# Reading a minibinder interface on a Vibrio 4,5-dioxygenase

A histidine on a β-strand, with several other histidines for company, is the signature residue of this site on a 4,5-dioxygenase from Vibrio. Its partner here is an 87-residue helical minibinder.

Target: MPSFTPQLPIAYGNHQEAISSPRLKGWHAHIYFNDLTEQTAQRVINDIALEITDLRQGQLHRKLVGPHPCWSCQLYFKPHLLSDVVTWLTFNRKGLTILFHPISGNDLLDHKDRVFWMGDVKALNLENL

Starting binder: RYRLRLGSNPESDVRQFIRVYANENTPGDAEDSPEDRELMRRDFESAFRRHLRRLGVSEEESRRLLEIFREVFREAIDFFFDDEGYR

All structures and binding outcomes below are computed, not measured. Each step edits the running best, initially the starting binder, and edits carry forward only where I say so.

## Step 1: R19N+D83L

R19N+D83L is expected to improve binding greatly, and becomes the running best. In binder helix 1, R19 hydrogen-bonds to the backbone of target A49, I52, T53 and L55; the shorter N19 keeps the L55 bond and still touches Q57. In the binder's tail loop, D83 only grazes the target, whereas L83 rests against its V65. That hydrophobic contact may help, but neither edit is tested alone.

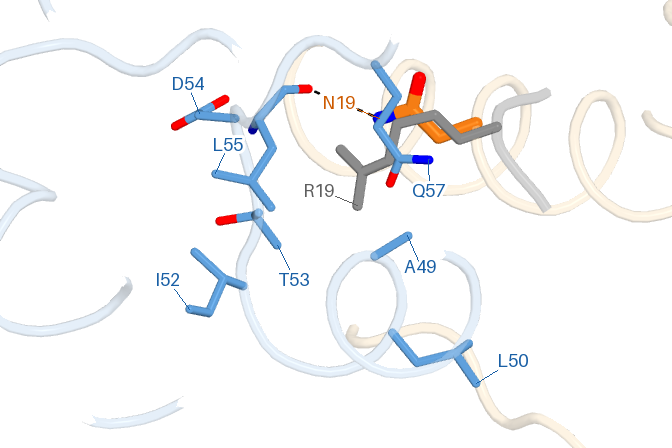
R19N beside target A49, T53, L55 and Q57, with the old side chain gray, the new one orange and target residues blue. Here and below, any dashes link polar atoms that lie close in one sampled model; the text follows the consensus of the predictions, so the two can differ.

## Step 2: F79A

In the F79A variant, predicted recognition of the target is far poorer than in the running best. From binder helix 3, F79 lies against target R56, Q57, G58, Q74 and Y76, while alanine makes no lasting contact. The ring probably fills a space between loop and strand that a methyl group cannot.

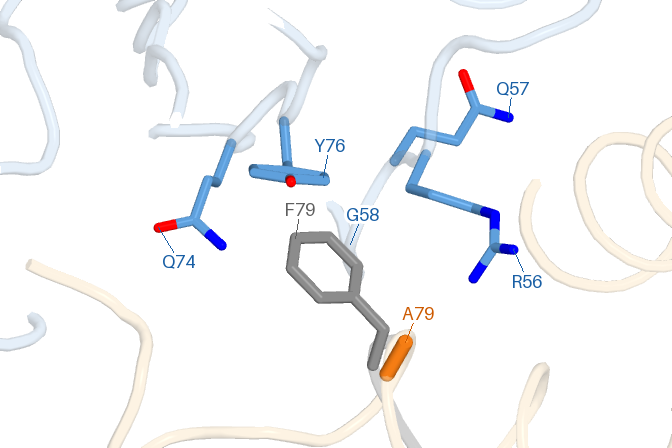
F79A with target R56, Q57, G58, Q74 and Y76.

## Step 3: Q16R+E75Q+F80I

Relative to the running best, Q16R+E75Q+F80I is predicted to disfavor complex formation. In binder helix 1, R16 still touches target T53 but drops glutamine's hydrogen bonds to the A49 and L50 backbone. In helix 3, Q75 trades a salt bridge with target R56 for a hydrogen bond, and I80 loses target G58. Any of these could contribute.

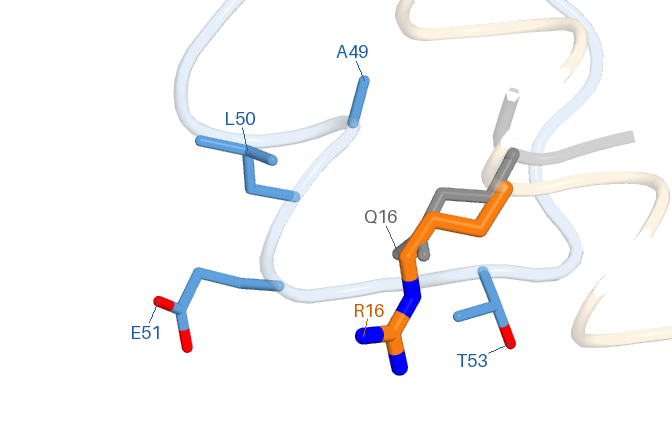
Q16R near target A49, L50, E51 and T53.

## Step 4: S12K+N19H+Y86Q

With S12K+N19H+Y86Q, the binder is predicted to bind about equally well. In helix 1, K12 turns a hydrogen bond with target D54 into a salt bridge, and H19 bonds to the target backbone at Q57 instead of L55. In the tail, Q86 gives up most of tyrosine's pocket, keeping target H61 and Q74. Gains may be masking a loss.

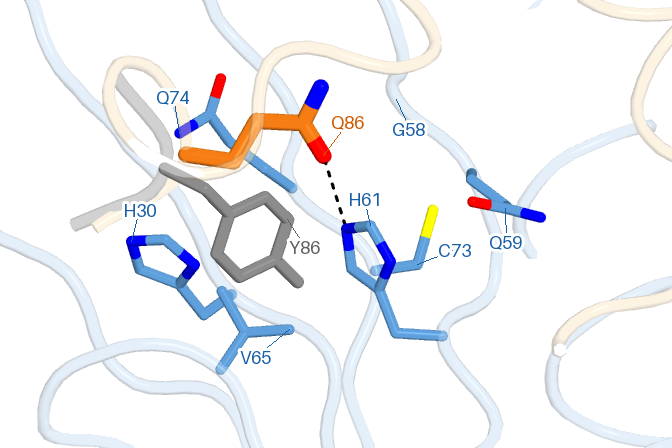
Y86Q among target H30, H61, V65, C73 and Q74.

## Step 5: L83E

Our model suggests that L83E enhances recognition of the target, so it carries forward. Glutamate keeps leucine's contact with target V65, adds H61 and forms a salt bridge with K63. Its methylenes apparently supply enough nonpolar surface while the charge reaches farther than the original aspartate's.

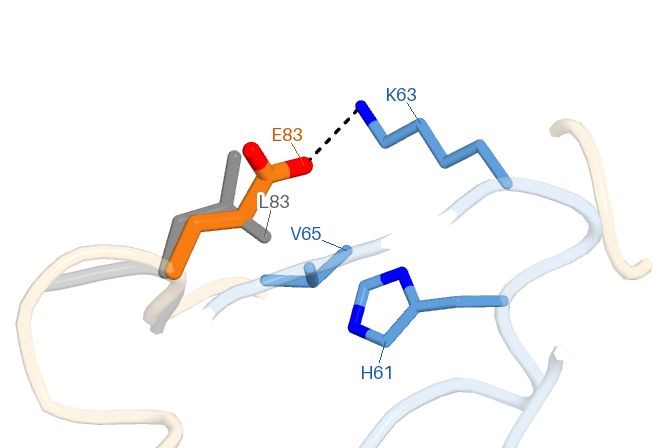
L83E with target H61, K63 and V65.

## Step 6: G28L+D36M+F80Y

G28L+D36M+F80Y is expected to improve binding, and all three edits join the running best. Binder loop residue L28 keeps glycine's backbone hydrogen bond to target Q59 and adds packing against E38, Q42 and L60. Position 36, in binder helix 2, has no persistent contact before or after. Y80, like phenylalanine, covers target G58 and Q59. Leucine is the visible gain, but the credit cannot be divided.

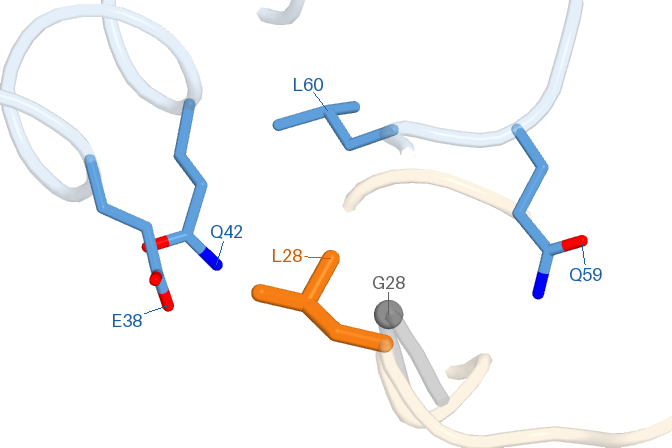
G28L beside target E38, Q42, Q59 and L60.

## Step 7: R15W

In the R15W variant, modelled recognition about equals that of the running best. In binder helix 1, R15 touches target D54 but sits near the like-charged R56. Tryptophan removes that repulsion and leans on R56. Binder L28 meanwhile loses contacts, perhaps cancelling any benefit.

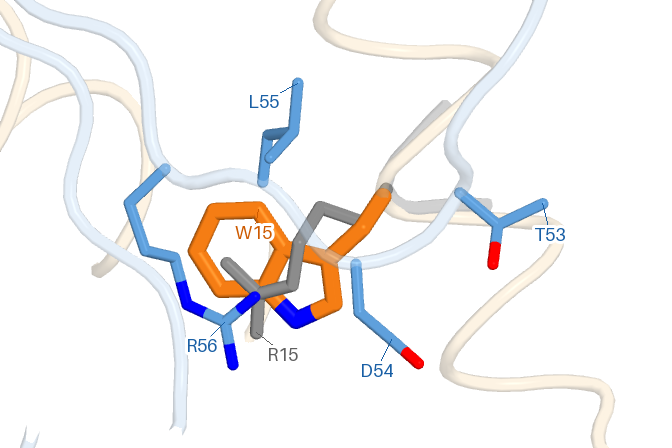
R15W near target T53, D54, L55 and R56.

## Step 8: N19E+F79L

Relative to the running best, N19E+F79L is computed to disfavor complex formation strongly. No reliable binding arrangement emerges, so there are no new contacts to read. Both replaced residues touch target Q57 in the running best. Step 2 makes the lost ring a suspect, though a carboxylate near target backbone carbonyls could also hurt.

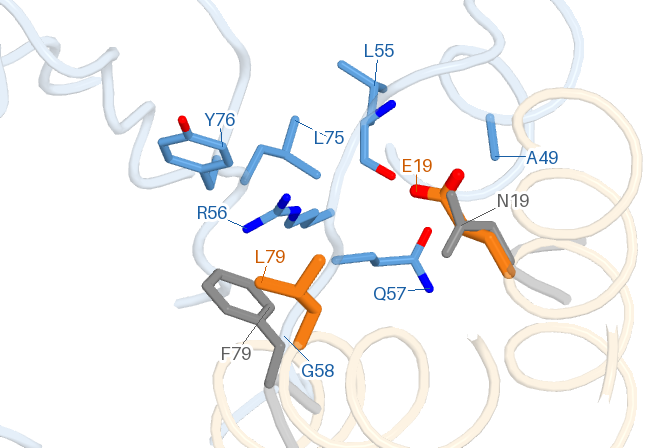
F79L and N19E laid onto the earlier design's pose, with target L55, R56, Q57, G58 and Y76.

## Step 9: Y86F

If Y86F is made, predicted binding stays about the same. The ring still nestles among target H30, H61, V65, H68, S72, C73 and Q74, although the hydrogen bonds to S72, C73 and Q74 vanish. The hydroxyl seems dispensable, possibly because its bonds merely repay the cost of shedding water.

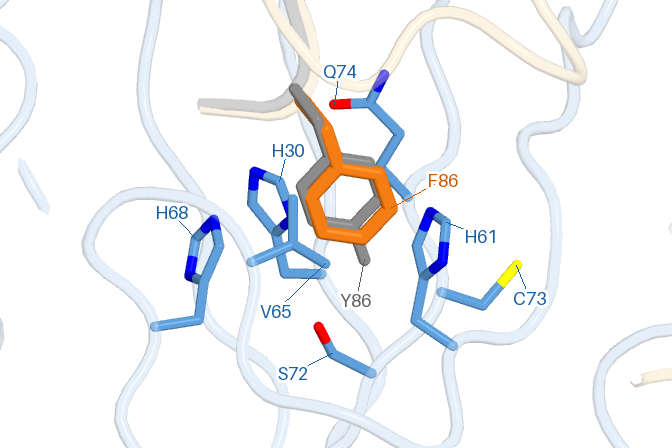
Y86F among target H30, H61, V65, H68, S72, C73 and Q74.

## Step 10: N23Y+Y80Q

Our model suggests that N23Y+Y80Q severely hinders recognition, and it cannot place the binder with confidence. N23, in binder helix 1, normally touches target N46 and hydrogen-bonds to Q57. Tyrosine may be too bulky there, while Y80Q removes the ring over target G58 and Q59.

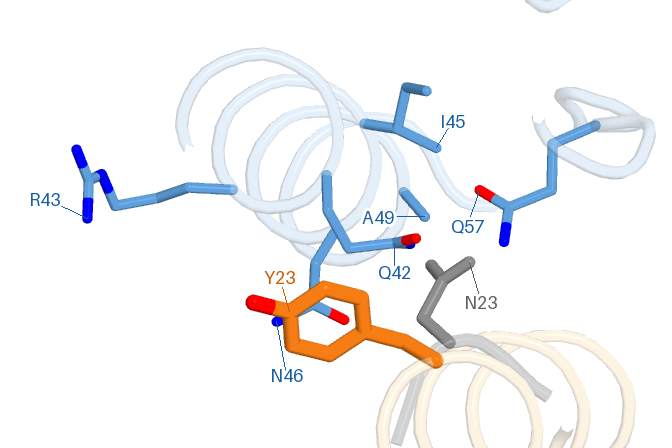
N23Y near target Q42, I45, N46, A49 and Q57.

## Step 11: L28V+A30Q

L28V+A30Q is expected to leave binding roughly as is. V28 keeps target L60 and picks up R62, but lets go of E38, Q42 and Q59. In the same binder loop, Q30 only brushes target Q59, losing alanine's backbone hydrogen bond. This loop appears forgiving.

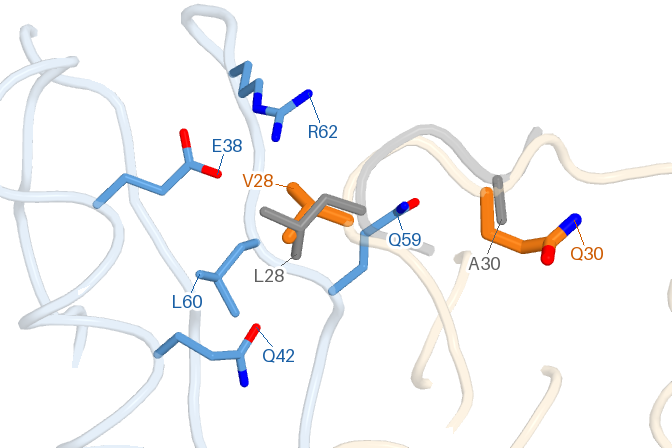
L28V and A30Q with target E38, Q42, Q59, L60 and R62.

## Step 12: R1Q+L28T

In the R1Q+L28T variant, predicted recognition is on a par with the running best. The binder's first residue hardly reaches target L50 either way. T28 retains the backbone bond to target Q59 without leucine's packing, which cautions against crediting leucine alone for step 6.

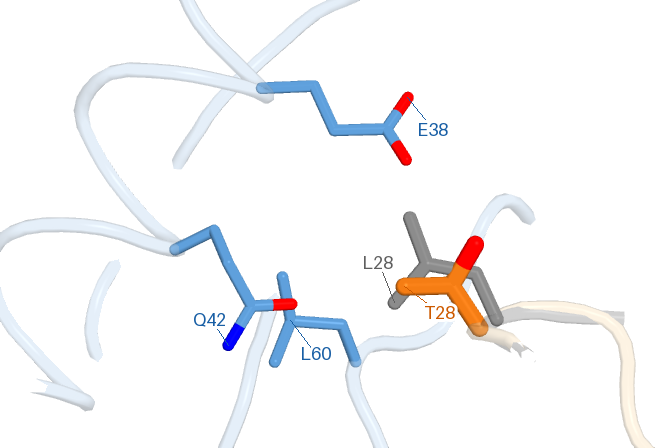
L28T beside target E38, Q42 and L60.

## Step 13: F81W

Relative to the running best, F81W seems to leave modelled complex formation unaffected. Either ring at this helix 3 position rests on target Q59, so the larger indole finds no new partner. Binder L28 loses its backbone bond to that glutamine without evident cost.

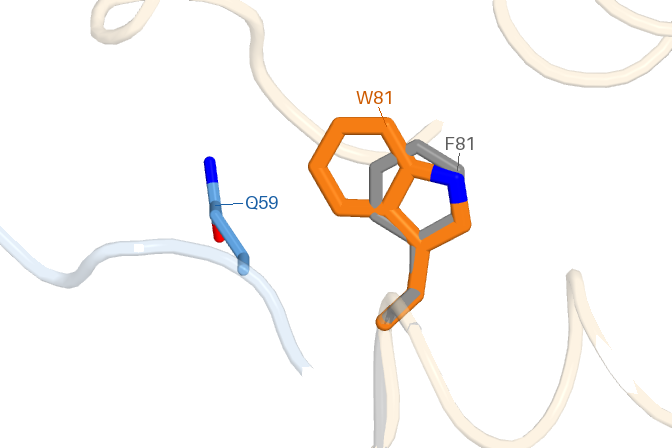
F81W with target Q59.

## Step 14: Y80N

If Y80N is made, the binder is predicted to bind worse. Asparagine still hydrogen-bonds to target Q59 but no longer covers G58, and binder L28 loses its packing too. Glycine leaves the target backbone exposed, which plausibly suits a broad side chain better than a small polar one.

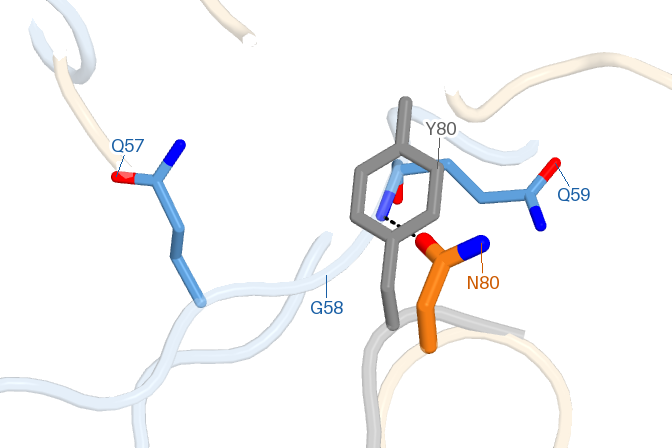
Y80N near target Q57, G58 and Q59.

## Step 15: N19L+Y86V

Our model suggests that N19L+Y86V greatly hinders recognition. L19 contacts target R56 and Q57, but its side chain cannot hydrogen-bond to the L55 backbone. V86 leaves the ring's pocket for target P67 and L129. The vacated pocket is a plausible cause, though the edits are not separated.

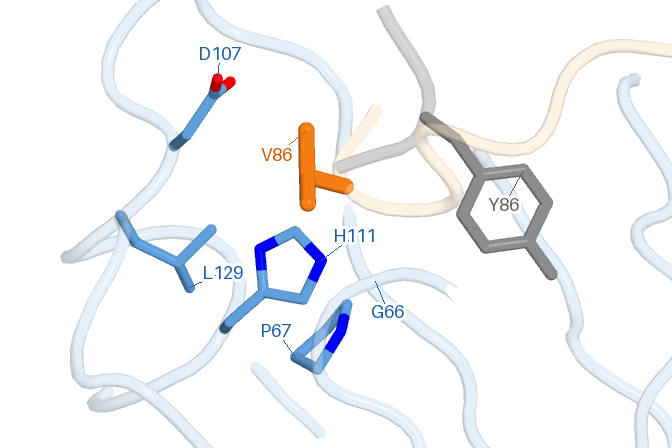
Y86V, with the old binder laid onto the new pose, near target G66, P67, D107, H111 and L129.

## Step 16: Y80L+Y86A+R87Q

Y80L+Y86A+R87Q is expected to weaken binding sharply. L80 preserves the contacts with target G58 and Q59, so suspicion falls on the tail. A86 offers only a backbone bond to target H68, and the terminal Q87 forfeits arginine's salt bridge with target D107.

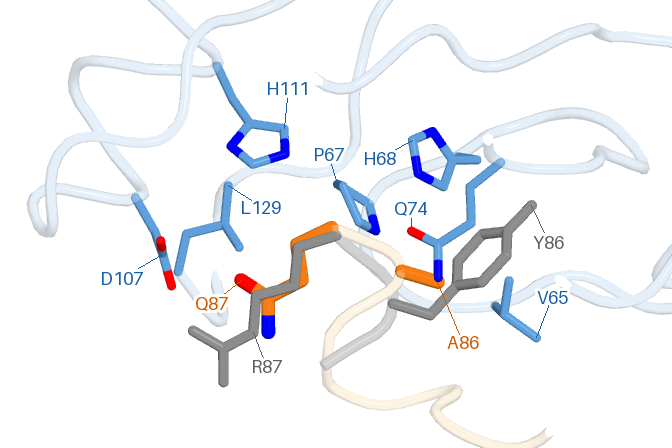
R87Q and Y86A with target V65, P67, H68, Q74, D107 and H111.

## Step 17: Q16Y+N19T+Y86K

In the Q16Y+N19T+Y86K variant, computed recognition is far poorer than in the running best, with no trustworthy complex to inspect. The helix 1 edits replace amides that bond to the target backbone, and lysine may be unwelcome in a histidine-lined pocket. Which matters most is unresolved.

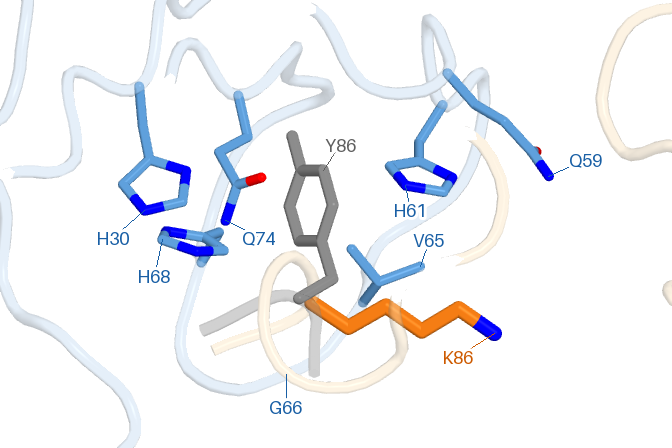
Y86K with target H30, H61, V65, H68 and Q74.

## The resulting design

The overall best is the step 6 design. It differs from the start by R19N+G28L+D36M+F80Y+D83E and is predicted to bind far better, with a confidently modelled interface.

Final binder: RYRLRLGSNPESDVRQFINVYANENTPLDAEDSPEMRELMRRDFESAFRRHLRRLGVSEEESRRLLEIFREVFREAIDFYFDEEGYR

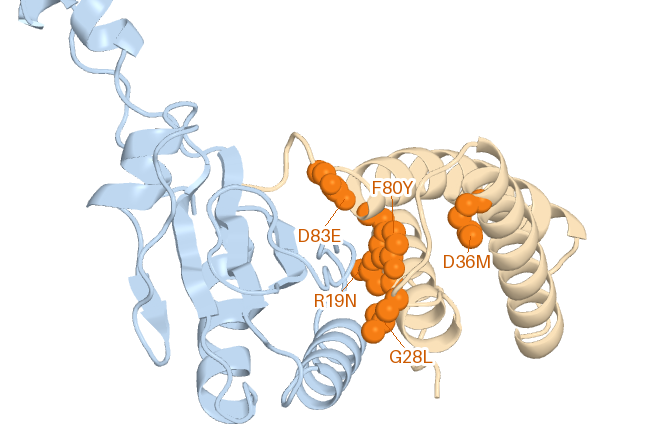
The final complex, with the target pale blue, the binder pale orange and side chains that differ from the start as orange spheres.

## What this target wants

The predictions favor aromatic binder residues over the target's R56–Q59 loop: phenylalanine at 79 above all, and tyrosine or phenylalanine at 80. They also favor glutamate at 83, reaching target K63 and V65. Single edits support the importance of all three positions.

Binder position 86 fills the histidine-lined pocket about equally well as tyrosine or phenylalanine. Variants with valine, alanine or lysine there fare badly and one with glutamine holds level, all alongside other edits. Combined edits likewise give tentative support to binder amides at 16, 19 and 23, and to binder E75 and R87 opposite target R56 and D107.

Binder positions 1, 15, 28, 30 and 81 tolerate the replacements tried. What the predictions most clearly disfavor is swapping the ring at 79 or 80 for a small side chain.